# Mutating a minibinder against a NUDIX domain-containing protein

The target is a NUDIX domain-containing protein from a Candidatus Saccharibacteria bacterium.

Target sequence: MPHIHDLYDFTVSAFILHPTEPRICLHLHKKLNSWLQPGGHIELNEDPQEALERELQEETGLSKTDFEFVTNPEQPRPRDTKTITLPMHLDVHSFDETHKHIDFTYLIRAKTAELKPQDGESTEISWFDIKEIRRLHKEGIVYRNILDICEWIFKNIDKL

Starting binder: SDAEEDLREVRRMAEDFFAEAEEIDRNDLVDDDELFGAFVADAMAILALIRYIFDTYRLTRRQYRFAEEIRDRVDRVMYFFYWELN

All structures and outcomes here are computed predictions, and none has been tested experimentally.

## Trial 1: Asp75Asn and Met78Asp

The starting design is our first reference, meaning the best design so far. On its third helix, Asp75 and Met78 lie against target Tyr143, and Asp75 also hydrogen-bonds to the backbone of target Arg144. With Asp75Asn and Met78Asp, predicted binding comes out far weaker than for the reference.

The binder cannot be placed reliably. Altering a hydrogen-bond acceptor and putting a charge against an aromatic ring could each contribute.

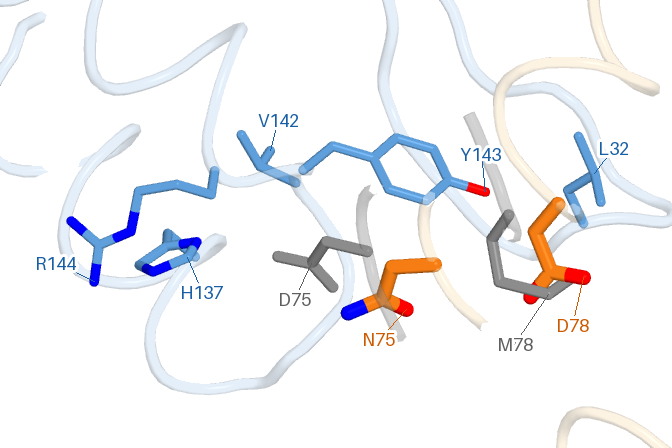
Asp75Asn and Met78Asp, with old side chains in gray, new ones in orange, and target residues including Tyr143 and Arg144 in blue. These views use one predicted model apiece and draw its polar contacts as dashes; some don't hold up in repeat predictions, and the text doesn't count them.

## Trial 2: Val40Gln, Asp75Leu and Tyr79Asn

Binder Val40 touches target Leu32, and Asp75 holds the target's Arg144 backbone. Binder Tyr79 nestles among target Leu36, His93, Tyr143, Asn145 and Ile146 and hydrogen-bonds to Gln37. The triple change seems to hurt predicted binding badly.

No dependable complex emerges. Asparagine is probably too small to replace the tyrosine, and leucine's side chain cannot hydrogen-bond.

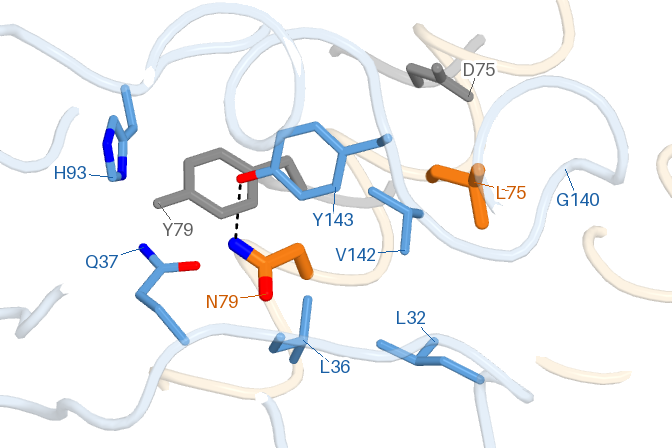
Tyr79Asn and Asp75Leu with target Leu36, Gln37, His93 and Tyr143.

## Trial 3: Tyr82Trp and Glu84Ser

Binder Tyr82 rests on target His29, Leu32 and Leu36, while Glu84 hydrogen-bonds to target His99 and His101, close to Asp9. When Tyr82Trp and Glu84Ser are introduced, the modelled complex is weaker.

Trp82 keeps the same partners, but Ser84 makes no lasting contact. Losing the histidine bonds may outweigh any relief of repulsion from target Asp9.

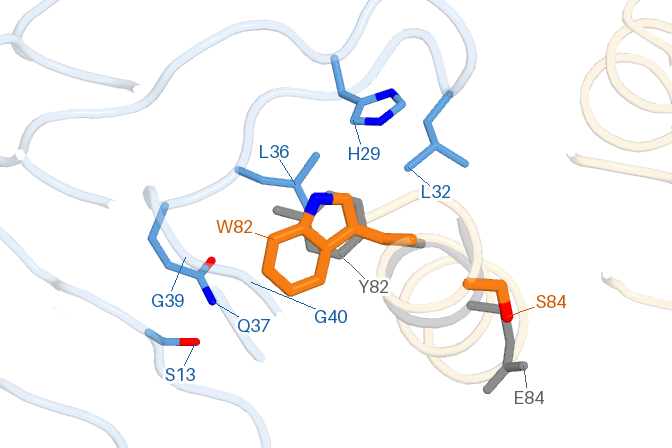
Tyr82Trp and Glu84Ser with target His29, Leu32 and Leu36.

## Trial 4: Val40Pro and Glu84Val

Val40, in the binder's second helix, meets target Leu32, and Glu84 bonds to target His99 and His101. With Val40Pro and Glu84Val, computed binding comes out much weaker than for the reference.

Pro40 still reaches target Leu32, whereas Val84 only grazes target His101. Proline lacks the backbone NH a helix relies on, so strain may compound the lost hydrogen bonds.

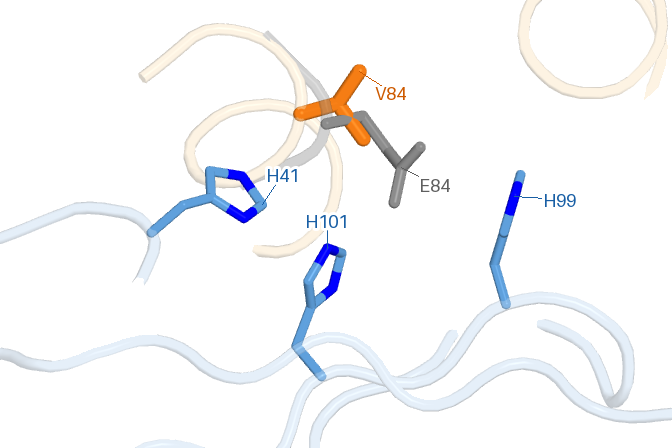
Glu84Val with target His41, His99 and His101.

## Trial 5: Leu47Glu and Arg71Asn

Binder Leu47 covers target Gly140, and Arg71 sits near the like-charged target Arg144. This pair of mutations seems to do serious harm to predicted binding.

Neither new residue holds a contact, and binder Asp75 loses its bond to the target backbone. Glutamate may be a poor fit here because exposed carbonyls and target Glu139 would repel it.

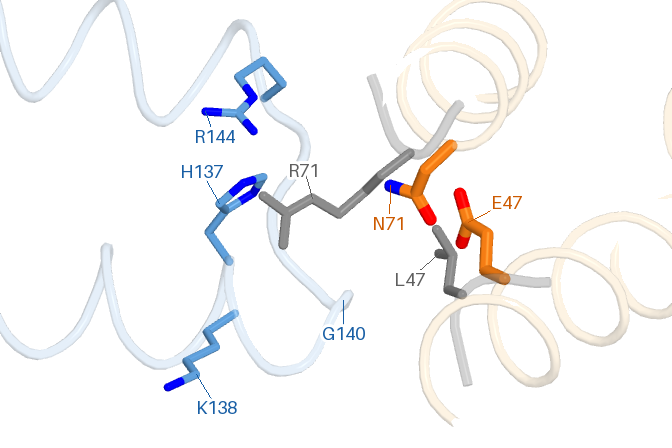
Arg71Asn and Leu47Glu with target His137, Gly140 and Arg144.

## Trial 6: Arg51Tyr, Asp72Glu and Met78Ile

On the binder, Arg51 lies against target Glu139, Asp72 forms a salt bridge with target Arg144, and Met78 touches target Tyr143. When all three are mutated, the predicted complex is far weaker.

Its geometry is too uncertain to identify a culprit. Removing a positive charge beside target Glu139 is one candidate, and replacing flexible methionine with branched isoleucine is another.

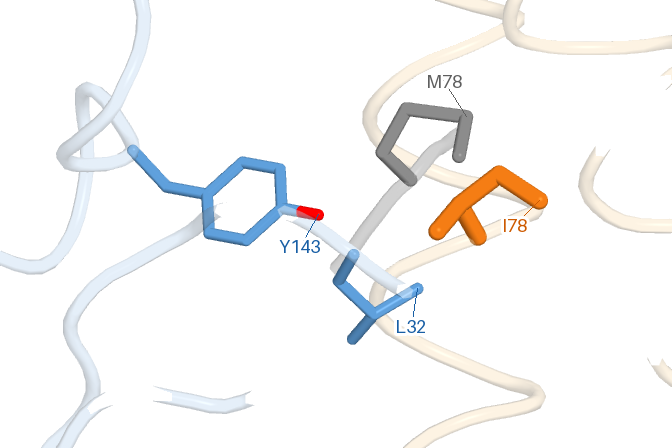
Met78Ile with target Leu32 and Tyr143.

## Trial 7: Asp75Thr and Tyr82Thr

Binder Asp75 engages target Tyr143 and Arg144, and Tyr82 sits on target His29, Leu32 and Leu36. With threonine at both positions, predicted binding comes out weaker than for the reference.

Thr82 retains those neighbors, but Thr75 keeps only target Tyr143. The missing backbone hydrogen bond is a plausible cost, as is threonine's modest helix propensity.

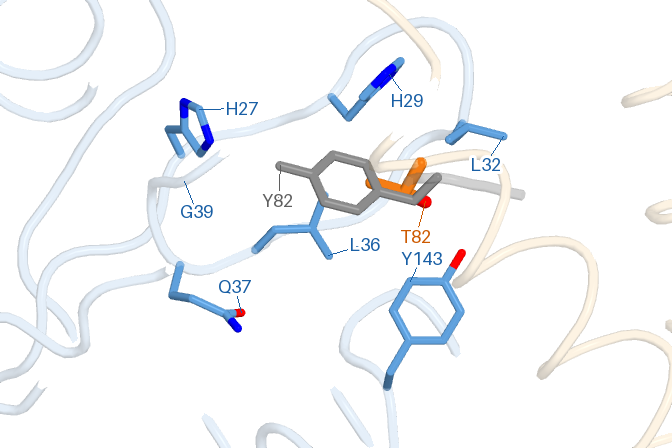
Tyr82Thr with target His29, Leu32 and Leu36.

## Trial 8: Leu47Tyr, Tyr79Arg and Phe81Asp

Binder Leu47 touches target Gly140, Tyr79 fills the pocket around target Leu36 and Ile146, and Phe81 leans on target Phe95. The combined change seems very damaging to modelled binding.

No trustworthy binding mode is found. Two aromatic residues become charged, and burying those charges against nonpolar surfaces is probably expensive.

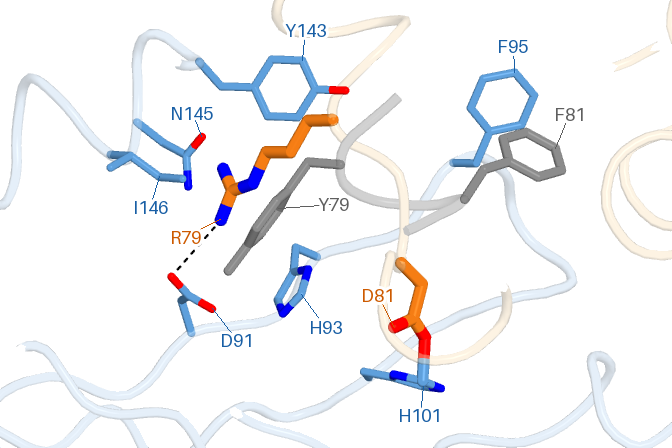
Tyr79Arg and Phe81Asp with target His93, Phe95, Tyr143 and Ile146.

## Trial 9: Met78Trp, Tyr79Leu and Phe80Ala

These binder neighbors span the site: Met78 touches target Tyr143, Tyr79 occupies its pocket, and Phe80 meets target Ser94, Phe95, His99 and His101. When the three mutations are introduced, the computed complex is much weaker.

The binder's position is unresolved. Shrinking two rings likely leaves gaps that a bulkier residue at 78 cannot fill.

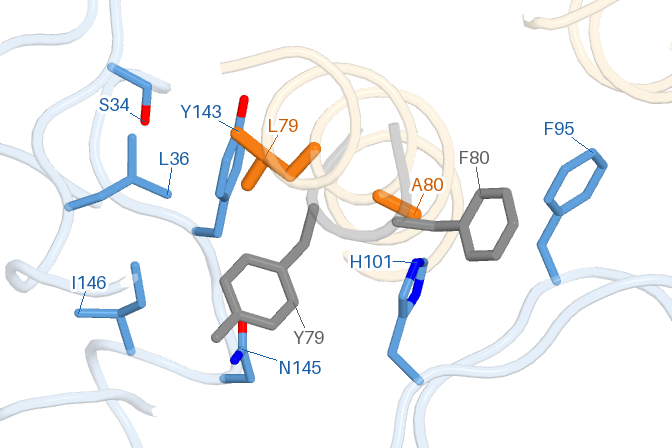
Tyr79Leu and Phe80Ala, overlaid on the reference pose, with target Leu36, Phe95, His101 and Tyr143.

## Trial 10: Asp72Gln, Asp75Trp and Phe80Asn

Binder Asp72 and Asp75 both grip target Arg144, while Phe80 sits by target Phe95 and its neighboring histidines. With these mutations, expected binding comes out far below that of the reference.

There is no reliable structure to inspect. Removing both acidic partners of the arginine along with a hydrophobic contact may weaken separate parts of the interface at once.

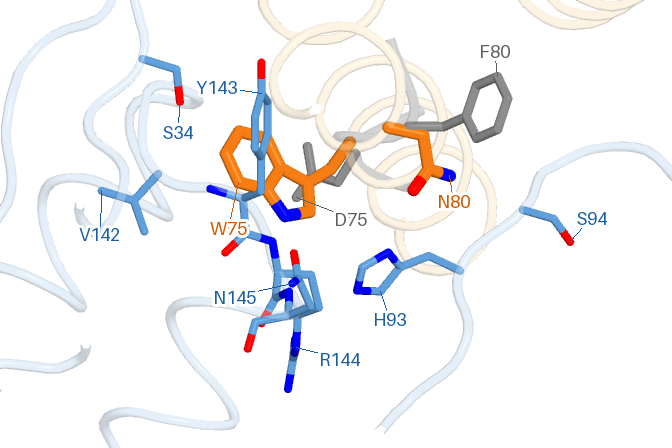
Asp75Trp and Phe80Asn, overlaid on the reference pose, with target His93, Ser94, Tyr143 and Arg144.

## Trial 11: Asp25Tyr and Arg76Ala

Asp25, on the binder's first helix, has no consistent target contact, and Arg76 only brushes target Ser94. The Asp25Tyr and Arg76Ala change seems to help predicted binding, and this variant becomes the reference.

Tyr25 now lies against target Phe95 and His99, while Ala76 has no steady partner. Binder Val30 gains a backbone hydrogen bond to target Lys31, and Tyr82 bonds to the target's Gln37 backbone, although binder Asp72 loses its salt bridge. The added aromatic packing is an appealing explanation, but helix-friendly alanine could also contribute.

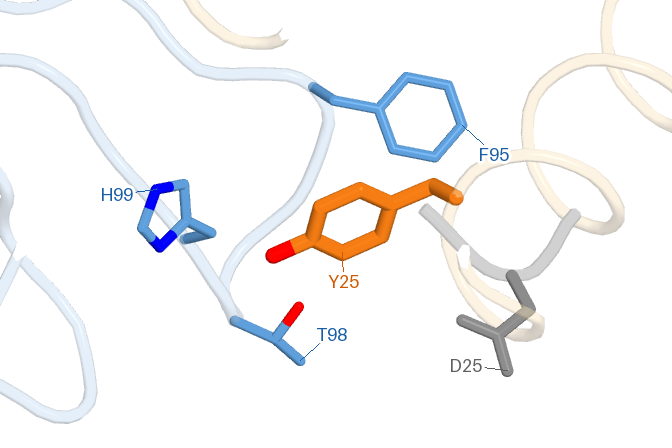
Asp25Tyr with target Phe95, Thr98 and His99.

## Trial 12: Asp75Lys and Tyr79Arg

In the new reference, Asp75 still bonds to the target's Arg144 backbone, and Tyr79 to target Gln37 within its pocket. When Asp75Lys and Tyr79Arg are introduced, the predicted complex is far weaker.

No convincing arrangement appears. Lysine may be repelled by target Arg144, and arginine probably cannot reproduce the tyrosine ring's fit.

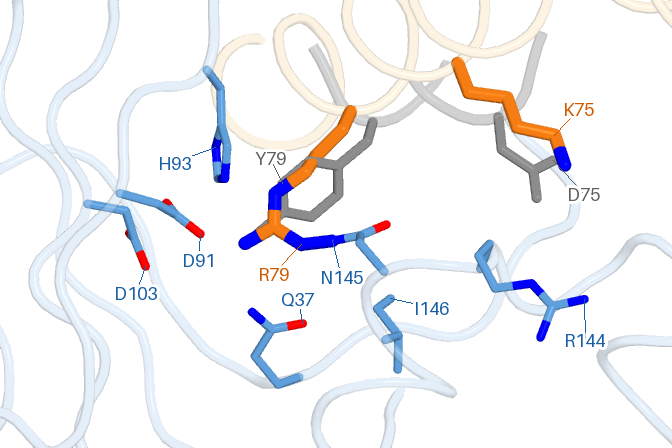
Tyr79Arg and Asp75Lys with target Gln37, His93, Arg144 and Ile146.

## Trial 13: Ala21Asp and Arg71Tyr

Binder Ala21 touches target Phe95, and Arg71 is near target Arg144. With Ala21Asp and Arg71Tyr, modelled binding comes out much weaker than for the reference.

Tyr71 hydrogen-bonds to the target's His137 backbone, but Asp21 remains against target Phe95, and binder Glu22, Leu47 and Asp72 lose packing contacts. Pressing a carboxylate onto a nonpolar ring may cost more than the new bond returns.

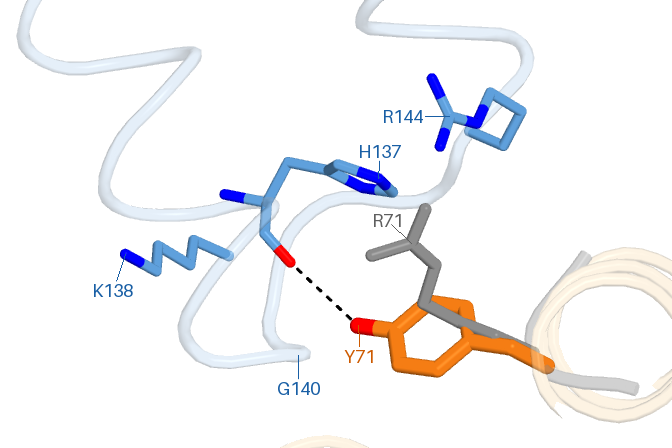
Arg71Tyr with target His137, Lys138 and Arg144.

## Trial 14: Trp83Gln and Asn86Asp

Binder Trp83 sits among target Thr11, Ser13, Gly39, Gly40, His101 and Asp103, and the terminal Asn86 bonds to the target's Gly39 backbone. The double change seems to hurt computed binding severely.

Gln83 keeps a backbone hydrogen bond to target His41, but its packing shrinks to target Thr11 and His101. Asp86 loses the glycine bond and sits near target Glu59. Both an underfilled pocket and charge repulsion are likely penalties.

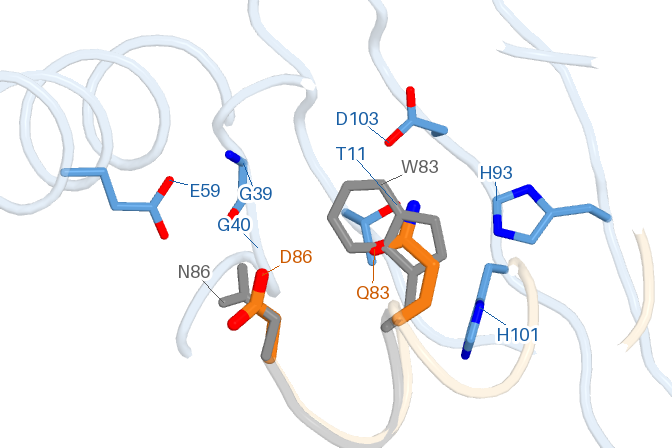
Trp83Gln and Asn86Asp with target Thr11, Gly39, Glu59 and His101.

## Trial 15: Phe36His and Asp75Pro

Binder Phe36 rests on target Leu32, and Asp75 on target Tyr143 and Arg144. When Phe36His and Asp75Pro are introduced, the complex is predicted to be far weaker.

His36 contacts target Lys31 instead, and Pro75 scarcely reaches target Tyr143. Proline gives up the bond to the target backbone and probably distorts the binder's main contact helix too.

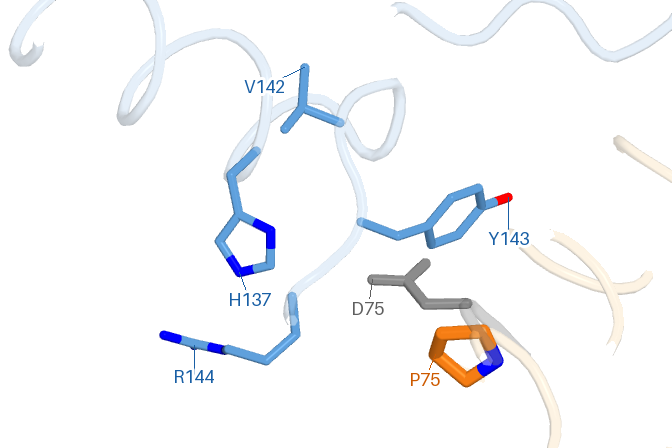
Asp75Pro with target Val142, Tyr143 and Arg144.

## Trial 16: Glu22Arg and Arg71His

Both binder residues face a like charge: Glu22 touches target Phe95 close to Asp96, and Arg71 neighbors target Arg144. With Glu22Arg and Arg71His, predicted binding comes out stronger than for the reference, so both are carried forward.

Arg22 stays on target Phe95, His71 meets target His137, and binder Asp72 recovers its salt bridge with target Arg144. Reduced repulsion is a reasonable explanation, though the two contributions cannot be separated. Removing Arg71 is not enough to offset the other changes in trials 5 and 13.

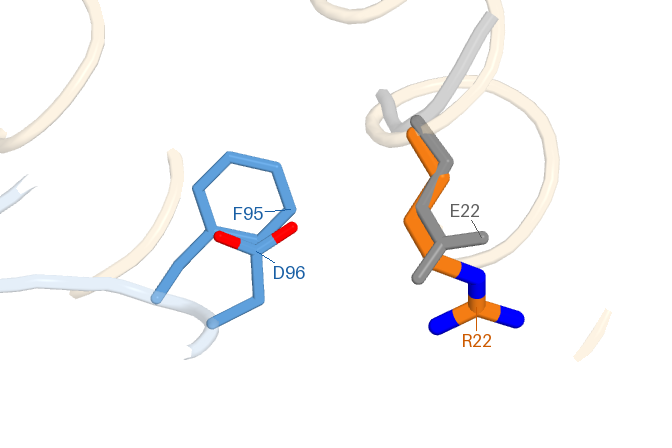
Glu22Arg with target Phe95 and Asp96.

## Trial 17: Glu23Asp, Leu47Lys and Phe80Leu

Binder Glu23 has no regular target partner, and Leu47 touches target Gly140. Binder Phe80 contacts target His93, Ser94, Phe95, His99 and His101. This change seems to improve predicted binding, and all three mutations join the reference.

Asp23 still makes no steady contact, and Leu80 keeps only target His93, Ser94 and Phe95. Lys47 preserves the packing on target Gly140 and adds a hydrogen bond to its backbone, while binder His71 leaves target His137. Lysine's hydrocarbon stem and donor tip may suit this spot, although no variant tests it alone.

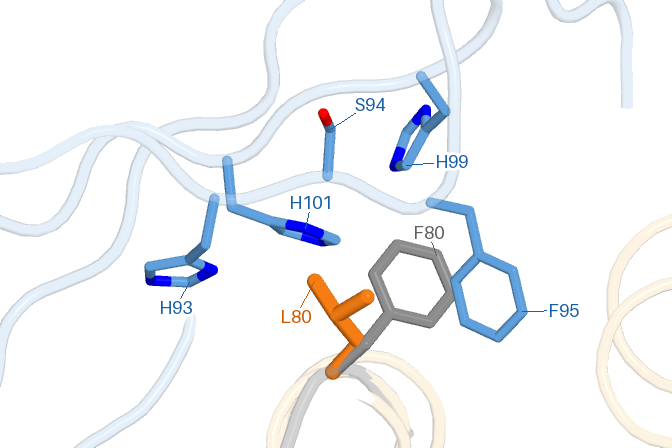
Phe80Leu with target His93, Ser94, Phe95, His99 and His101.

## Trial 18: Lys47Ser, Tyr79His and Tyr82Met

Binder Lys47 bonds to target Gly140, and Tyr79 fills its pocket. Binder Tyr82 lies on target His29, Leu32 and Leu36, with hydrogen bonds to His27 and the Gln37 backbone. When these mutations are introduced, the modelled complex is much weaker.

Ser47 hardly reaches target Gly140, and Met82 retains only target Leu36. His79 hydrogen-bonds to target His93 and Asn145 but loses Leu36, Gln37, Tyr143 and Ile146. The new polar bonds apparently cannot make up for so much lost contact.

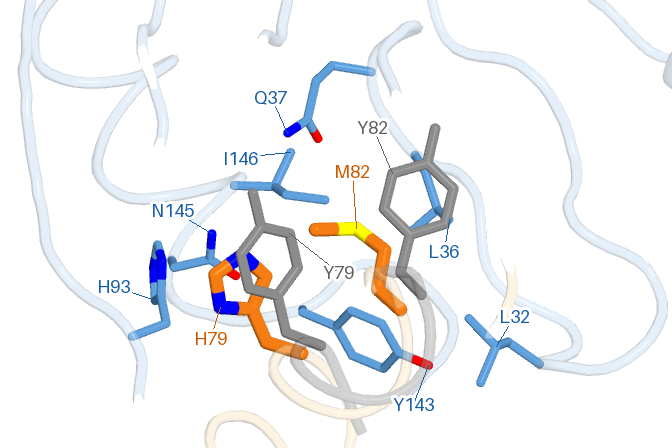
Tyr79His and Tyr82Met with target Leu36, His93, Tyr143 and Asn145.

## The resulting design

The best design comes from trial 17 and is predicted to bind far better than the start. It carries Glu22Arg, Glu23Asp, Asp25Tyr, Leu47Lys, Arg71His, Arg76Ala and Phe80Leu.

Final binder: SDAEEDLREVRRMAEDFFAEARDIYRNDLVDDDELFGAFVADAMAIKALIRYIFDTYRLTRRQYRFAEEIHDRVDAVMYLFYWELN

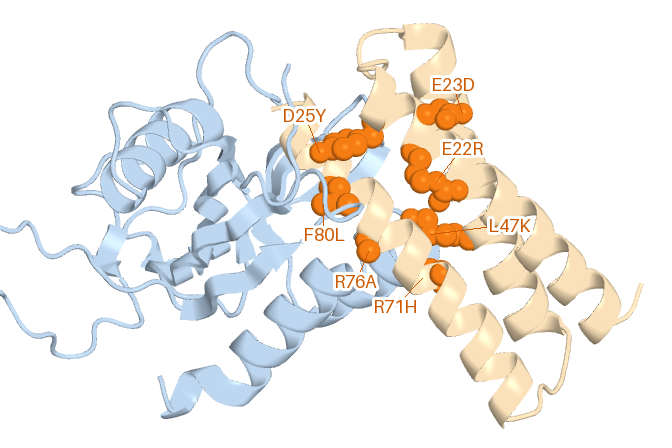
The whole final complex, with the target in pale blue, the binder in pale orange, and side chains that differ from the start as orange spheres.

## What this target wants from a binder

The predictions favor preserving the anchors on the binder's third helix: Tyr79 in the pocket around target Leu36 and Ile146, Tyr82 against target His29 and Leu32, and Trp83 over target Gly39 and Gly40. They also favor binder Asp72 and Asp75 facing target Arg144, and a hydrophobic residue at 80, where leucine suffices. Every trial combines mutations, so these individual preferences are inferences.

Around that core, the favored binder surrounds target Phe95 with a small nonpolar residue at 21, arginine at 22 and an aromatic ring at 25. It keeps Phe36 and Val40 against target Leu32, offers a long hydrogen-bond donor from 47 to target Gly140, and has histidine in place of arginine at 71.

The predictions argue against shrinking the aromatic anchors, putting proline in the contact helices, pressing carboxylates against target Phe95 or into the Met78 position, and placing like charges near target Glu59, Asp96 or Arg144.